Designing a minibinder for a Brachyspira diguanylate cyclase

This site poses the problem of covering a greasy, largely helical surface that is mixed with polar and charged groups. Isoleucines and tyrosines offer carbon to bury, while the glutamates, asparagines, histidine and arginine around them need either water or a hydrogen-bonding partner. The target is a diguanylate cyclase from Brachyspira, possibly a single domain of it, and the binder is a 78-residue miniprotein that meets it with its first and third helices. All structures and effects on binding described here come from a prediction model, and none is a laboratory measurement.

Target sequence: MIKEINKIIKTLNNIPEPFSVDGIIKTFEKSSKKIIKNFALYFYKDNNSNLWYSTSKNIIKENNKYKLKARNYEFGYLMIESSVEKEYLEIIVAHLSIILYSEKLSFLANRDKLTNLYNRGYLLKYLENKKDEIYSIIIIDLDKFKHYNDSYGHNVGDHVLKIASRVMRETIKNIKYSSLLARYGGEEFIIVIDTKTKKELFNIMETIRKTIYETDFSTDEYSLKATASFGGAIKTDNDTINSLIEKADKALYEAKETGRNKSIINNHTETYKL

Starting binder sequence: SEKEELAEIALESLNKKVLKIFKDTKYEKRFKKFAKLIMKRIKKDLKKGKNPLKTYFKQKKRVDEFMDNPDDDDLFED

Predicted starting complex, target first:
């Protein structure tokens, strides 16, 4: 028994970074299998406990509850089915709590609270780590976004942002290129993507643009549509992060000035005379 | 004993994970110093024959207090 507890602690201590909540949970499940029959993990959200993961379809008895807490912050609990004494399980749960807390702290520091996309700060760190690589960026701005706030209130504006964010995330999840999506500003988004050609970049920009255009943004009260304008740029060896963003921003400005709801890639003079 | 060995290993492993929370902050060096102190304390208590799991939870509580208020100098006192 004690040897298995030490094995679980060692395994949890050596999870390679970066790690995710689901990766931590899967590692815990594998390492604990000999002494924990079943467990269910709950996180608190909006005054409710939400089931995040369970190894069993059956309800684990309430008297087997172990708090997930760190820094006087209780963020959930674990229901455990095991014959192991409670004090040993508390040691295991203390380690799991710290690791999950560390991942949630990283999540909160690097994510936009409204959309759960990566934030501007994380995007800039990500680009610094890619400075020696060739990649493209897309700057995206929701067309006439101020109108939604002014006409329908901030709750409708937030709704439009959430839906647009979901659509963009789901669309890029299905493409074959490595990518990162971030909320850069109020209604501005940036995608970093490992494309090498204007044709491939333009096809991705147009896929996203059309998907947003075709998306229903309606609420219970309002029938709503939205569009977005797209500015793209491909990094060259002479580009800094700032010069690349400026190139994409110029393309975005042109998209807005020439009618909105369109995609433009910087260096447009070379695109086509076909 | 196996229980004493578990108490030391568990606290050392906890300290390594908590250190990652403070990595690249102004508290990183301060926590490293604190971690050495609480490892000394648990080893001393175990040599005196104190209950291994109780001594672990005693020192874990001090780690929690550091995380709550890392500037508190009373954390370094007995």
């Amino acid at each position: 028994m004690i040897k298995e507890i030490n094995k679980i602690i060692k395994t949890l201590n050596n999870i390679p970074e970066p790690f995710s909540v689901d990766g931590i949970i899967k590692t815990f499940e594998k390492s604990s299998k000999k002494i924990i029959k079943n467990f269910a993990l709950y996180f608190y959200k909006d005054n409710n406990s939400n089931l995040w993961y369970s190894t069993s379809k059956n309800i684990i008895k309430e008297n087997n509850k172990y708090k997930l807490k760190a820094r006087n912050y209780e963020f959930g609990y674990l229901m455990i089915e095991s014959s192991v004494e409670k004090e040993y399980l508390e040691i295991i749960v203390a380690h799991l709590s710290i690791i999950l807390y560390s991942e949630k702290l990283s999540f909160l520091a690097n994510r936009d609270k409204l959309t759960n996309l990566y934030n501007r700060g994380y995007l800039l760190k990500y680009l610094e780590n890619k400075k020696d690589e060739i990649y493209s960026i897309i700057i995206i701005d929701l067309d006439k976004f101020k109108h939604y706030n002014d006409s329908y209130g901030h709750n409708v504006g937030d709704h439009v942002l959430k839906i647009a964010s979901r659509v963009m995330r789901e669309t890029i999840k299905n493409i074959k290129y490595s990518s990162l999506l971030a909320r850069y500003g109020g209604e501005e988004f940036i995608i970093v993507i490992d494309t090498k050609t204007k044709k491939e970049l333009f096809n991705i920009m147009e896929t996203i643009r059309k998907t947003i255009y075709e998306t229903d943004f309606s609420t219970d009260e309002y029938s709503l549509k939205a569009t977005a304008s797209f500015g793209g740029a491909i990094k060259t060896d002479n580009d800094t992060i700032n010069s690349l963003i400026e190139k994409a921003d110029k393309a975005l400005y042109e998209a807005k000035e020439t009618g909105r709801n369109k995609s433009i890639i910087n260096n447009h003079t070379e695109t086509y005379k076909l | 004993s196996e229980k004493e060995e578990l108490a030391e290993i568990a606290l050392e492993s906890l300290n390594k994970k908590v250190l990652k929370i403070f990595k690249d902050t102004k508290y990183e060096k301060r926590f490293k110093k604190f971690a050495k102190l609480i490892m000394k304390r648990i080893k001393k208590d175990l040599k005196k024959g104190k209950n291994p799991l109780k001594t672990y939870f005693k020192q874990k509580k001090r780690v929690d207090e550091f995380m709550d208020n890392p500037d508190d100098d009373d954390l370094f006192e007995d």

Every mutation is in the binder. Each design is built on, and compared with, the current lead, which at first is the starting binder.

What does A10Y do? Ala10, in the binder's first helix, makes a backbone hydrogen bond to the target's His95.

Result: Predicted binding is reduced, and the starting binder remains the lead. The model cannot place the mutant on the target with confidence, so there are no new contacts to read. A tyrosine ring may simply need more room than this spot offers.

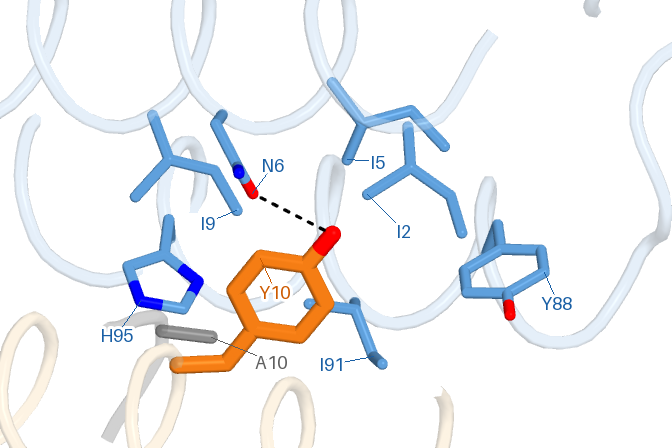
A10Y beside the target's Ile9, Tyr88, Ile91 and His95, with the old side chain in gray, the new one in orange and target residues in blue. Each close-up shows one of several predicted models, with close polar atoms joined by dashes; the description keeps to bonds found in a majority of the models.

How does L14Y fare, one turn along the same helix? Leu14 lies against the target's Ile98 and makes a backbone hydrogen bond to its His95.

Result: Predicted binding is improved, and this design becomes the current lead. Tyr14 keeps both interactions and also rests against the target's Ala94 and His95. The binder's Lys17 and Ile21 now reach Ile98 too, although Lys17 loses a hydrogen bond to the backbone of the target's Leu12, and Ile21 leaves the target's Ser102. The broad ring probably covers this stretch of helix more fully than leucine does.

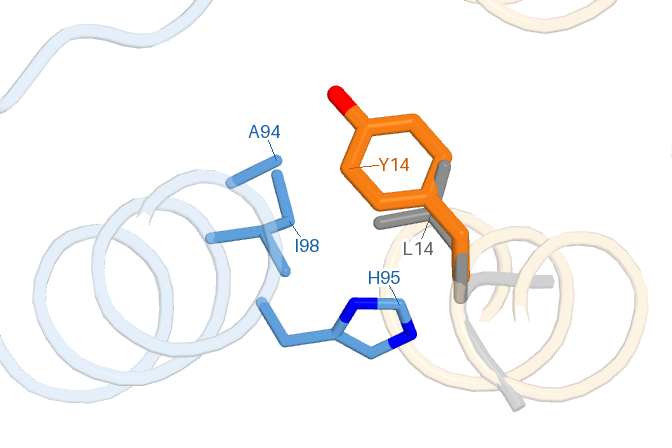
L14Y with the target's Ala94, His95 and Ile98.

What happens with D68A/E77K? Asp68, in the third helix, hydrogen bonds to Asn72 in a target loop. Glu77 sits in a binder loop and has no lasting contact with the target.

Result: The pair improves predicted binding and is carried forward. Ala68 only grazes Asn72, Lys77 has no lasting contact either, and the binder's Ser13 gains a hydrogen bond to the target's His95. The bond to Asn72 thus appears dispensable. Both mutations make the binder less negative, which might help near the target's glutamates, but neither can be credited alone.

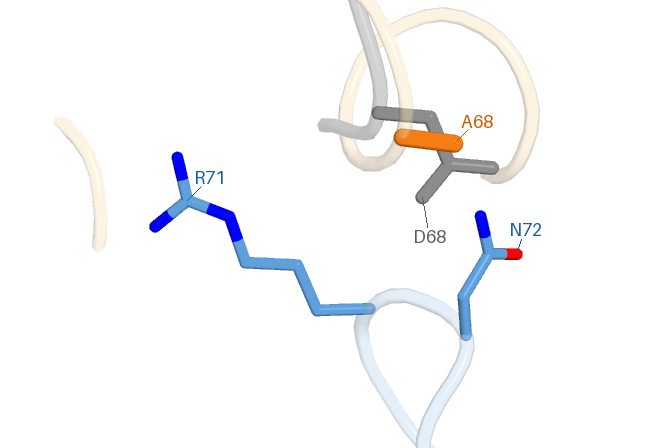
D68A with the target's Arg71 and Asn72.

What is the effect of I21Y? Ile21, in the first helix, nestles among the target's Ile98, Tyr101 and Leu105.

Result: Predicted binding is greatly reduced, so Ile21 stays. Tyr21 gives up all three partners and instead lies against the target's Arg71, forming a hydrogen bond with it. The bond between the binder's Ser13 and the target's His95 also disappears. The ring seems too large for the hydrophobic niche, and a polar contact is apparently poor compensation for leaving it.

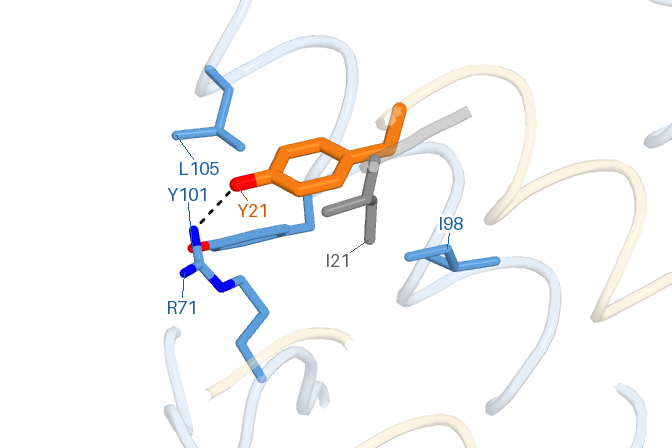
I21Y with the target's Arg71, Ile98, Tyr101 and Leu105.

How does L53M/M67L compare? Both positions are in the third helix. Leu53 leans on the target's Glu87 and Tyr88, while Met67 touches its Arg71 and Ile98 and makes a backbone hydrogen bond to Arg71.

Result: With these two mutations predicted binding is reduced, and neither is kept. Met53 retains its partners and adds the target's Ile91. Leu67 holds on to Arg71 but no longer reaches Ile98. That lost contact is a plausible cause, though this design cannot separate the two changes.

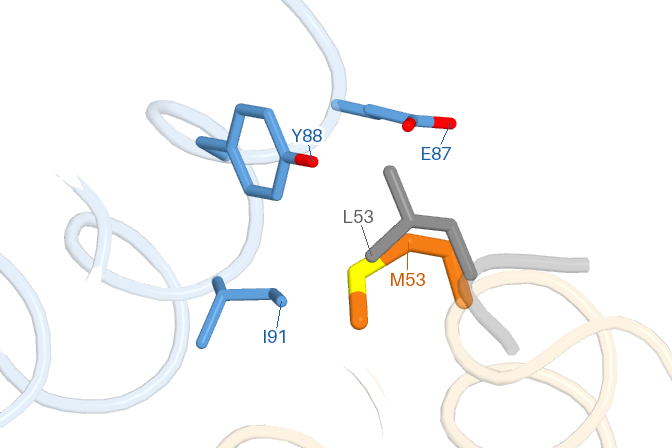
L53M with the target's Glu87, Tyr88 and Ile91.

What follows from F57M? Phe57, in the third helix, spreads across the target's Glu87, Glu90 and Ile91.

Result: Predicted binding is sharply reduced, no reliable arrangement of the complex emerges, and the lead stands. Methionine is hydrophobic too, so greasiness alone seems insufficient. The flat, rigid ring probably covers Ile91 and the carbon stems of the glutamates in a way that a thin, flexible chain cannot.

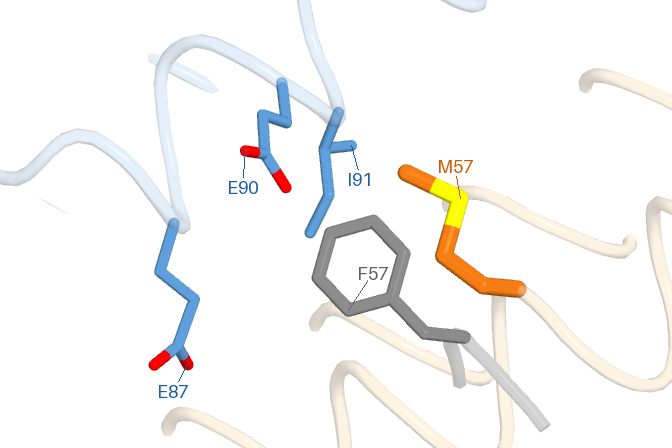
F57M with the target's Glu87, Glu90 and Ile91.

What does E2L bring? Glu2, at the beginning of the binder's first helix, rests against the target's Ile2.

Result: This design is dropped, as predicted binding is much reduced. Leu2 touches the same isoleucine, so the contacts do not explain the loss. Glutamate often stabilizes the start of a helix, and it could be attracted to the target's nearby Lys3, but both ideas are conjecture.

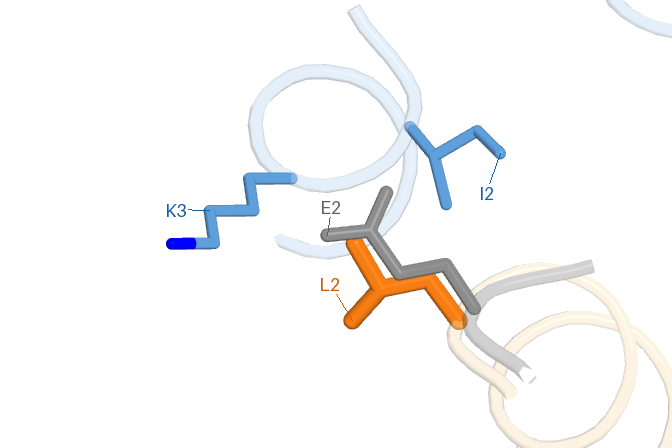
E2L with the target's Ile2 and Lys3.

How does L53Q behave? It puts a neutral amide in place of the leucine that contacts the target's Glu87 and Tyr88.

Result: Predicted binding is strongly reduced, and the model finds no dependable placement for the binder. Leu53 stays. A likely reason is that leucine offers Tyr88 a compact nonpolar surface, whereas an amide must shed water to sit there.

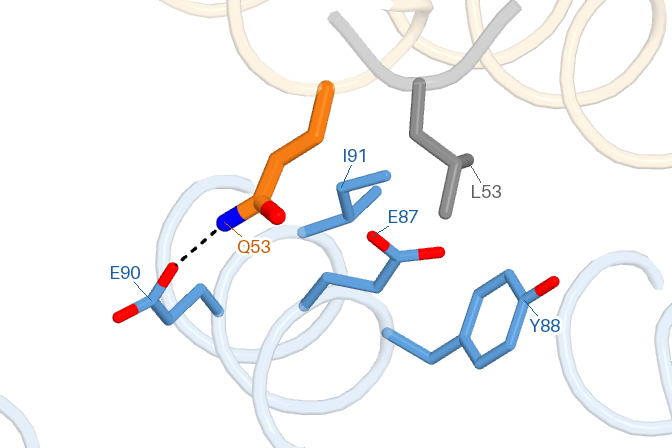
L53Q with the target's Glu87, Tyr88, Glu90 and Ile91.

What about L53E? The same leucine, lying against the target's Glu87 and Tyr88, now gives way to a negatively charged side chain.

Result: Here too predicted binding is greatly reduced, the modelled complex is uncertain, and the lead is kept. Repulsion from Glu87 may contribute, but neutral glutamine also does badly. The loss of a nonpolar side chain is the simpler explanation for both.

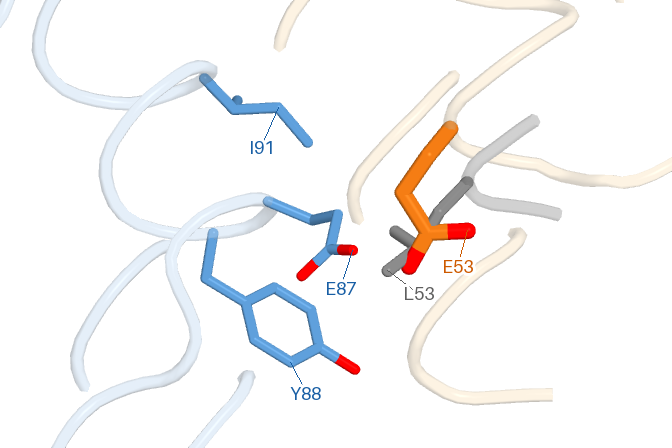
L53E with the target's Glu87, Tyr88 and Ile91.

What does K17I change? The binder's Lys17, in the first helix, lies along the target's Asn13, Ile98 and Ile99.

Result: Predicted binding is greatly improved, making this design the current lead. Ile17 has the same three partners, so the gain probably comes from meeting two isoleucines with hydrocarbon, without a charge to accommodate beside them. The binder also resettles. Its Ser13 trades the bond to the target's His95 for a backbone hydrogen bond to Asn13, and its Ile21 regains the target's Ser102. Its Tyr14 and Phe57 part from the target's Ala94 and Glu87, respectively.

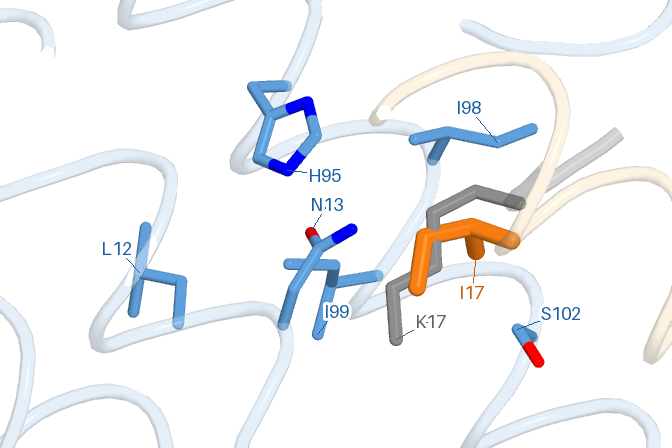
K17I with the target's Leu12, Asn13, His95, Ile98, Ile99 and Ser102.

What is the outcome of L6P? Leu6, in the first helix, fits among the target's Ile2, Ile5 and Tyr88.

Result: A large reduction in predicted binding leaves Leu6 in place, and the mutant cannot be positioned with confidence. Proline lacks the backbone NH that a helix uses for hydrogen bonding, and it has less reach than leucine. It probably both distorts the helix and uncovers the hydrophobic cluster.

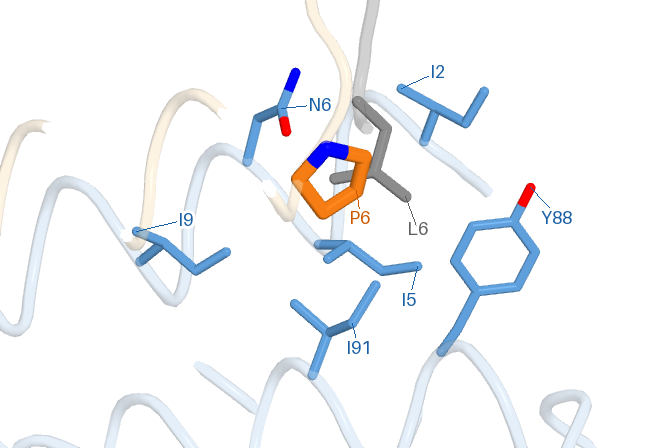
L6P with the target's Ile2, Ile5, Ile9, Tyr88 and Ile91.

How does M67L do on its own? Met67 spans the target's Arg71 and Ile98, with a backbone hydrogen bond to the arginine.

Result: Predicted binding is reduced, so methionine is retained. Leu67 again keeps its interactions with Arg71 and loses Ile98, while the binder's Tyr14 recovers the target's Ala94. Methionine's longer, unbranched chain appears necessary to reach Ile98. This mutation could account for the earlier L53M/M67L result, although the lead differed then and the effect of Met53 alone remains unknown.

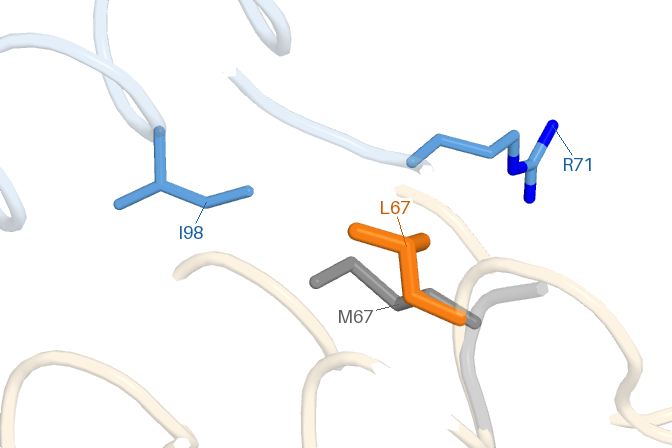
M67L with the target's Arg71 and Ile98.

What comes of K20E/I21P? In the binder's first helix, Lys20 only brushes the target's Asn13, Glu17 and Ser102, while Ile21 sits against its Ile98, Tyr101, Ser102 and Leu105.

Result: Together they leave predicted binding much reduced, and both are discarded. Neither new residue stays in contact with the target. The binder's Ser13 loses its bond to the target's Asn13, although Ala10 regains its backbone bond to the target's His95 and Tyr14 touches the target's Ala94. Proline may disrupt the helix while vacating the niche, and Glu20 may be repelled by the target's Glu17, but their shares cannot be separated.

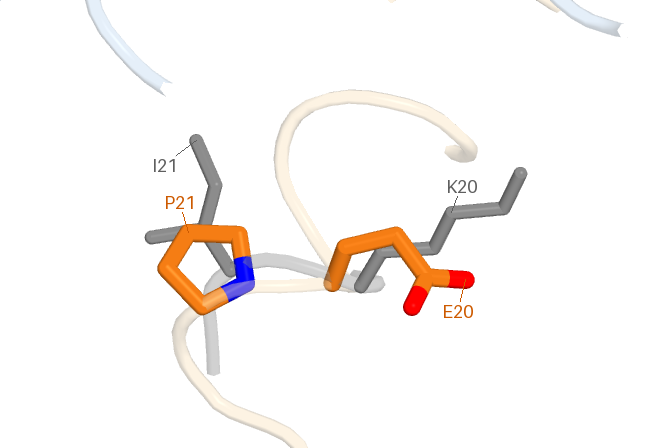
K20E/I21P with the old binder laid onto the new pose, and no target residue close enough to be drawn.

How does S13D/K16I turn out? Both are in the binder's first helix, where Ser13 makes a backbone hydrogen bond to the target's Asn13 and Lys16 just skims that asparagine.

Result: Predicted binding is greatly reduced, and the lead stands. Asp13 keeps the backbone bond, adds another hydrogen bond to Asn13, and presses against both that residue and the target's Ile9. Ile16 remains at the fringe. The added contacts do not explain the loss. A charge beside Ile9 may be costly, as may an exposed isoleucine, and either mutation could be responsible.

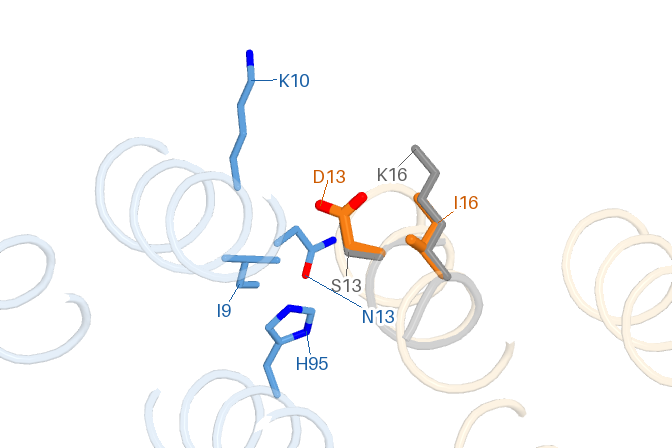
S13D/K16I with the target's Ile9, Lys10, Asn13 and His95.

The best design overall carries L14Y/K17I/D68A/E77K. Its predicted binding is greatly improved over the starting binder, and its interface is modelled with confidence.

Final binder sequence: SEKEELAEIALESYNKIVLKIFKDTKYEKRFKKFAKLIMKRIKKDLKKGKNPLKTYFKQKKRVDEFMANPDDDDLFKD

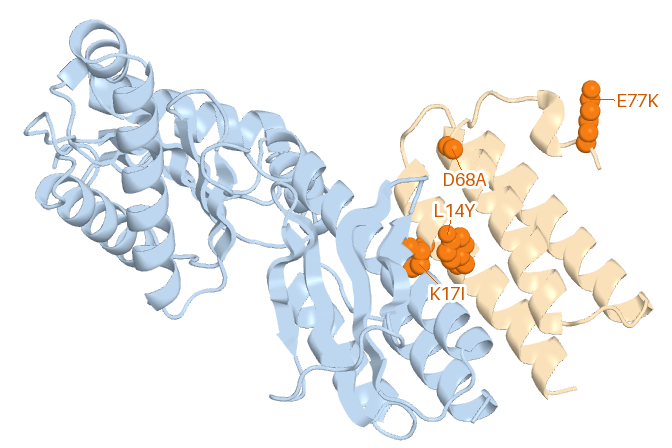
The whole final complex, with the target in pale blue, the binder in pale orange and the side chains that differ from the start as orange spheres.

The predictions favor a binder that surrounds the target's Ile98 with well-fitted, mostly nonpolar side chains. That means an aromatic tyrosine at position 14, an isoleucine at 17 that also covers the target's Ile99, a compact isoleucine at 21 beside the target's Tyr101 and Leu105, and a long methionine at 67. The binder's Val18 joins this cluster, though it is never varied.

Further along the site, the predictions favor leucines at binder positions 6 and 53, flanking the target's Tyr88, and a phenylalanine ring at 57 over the target's Ile91. At the edges they favor keeping the binder's Glu2, and taking Ala68 and Lys77 as a pair. They count against tyrosine at 10 or 21, polar or acidic side chains at 53, methionine at 57, leucine at 2 or 67, proline in the first helix, and the S13D/K16I combination. An extra hydrogen bond is no guarantee of better predicted binding here, and the closer guide is whether a side chain's shape and polarity match the surface beneath it.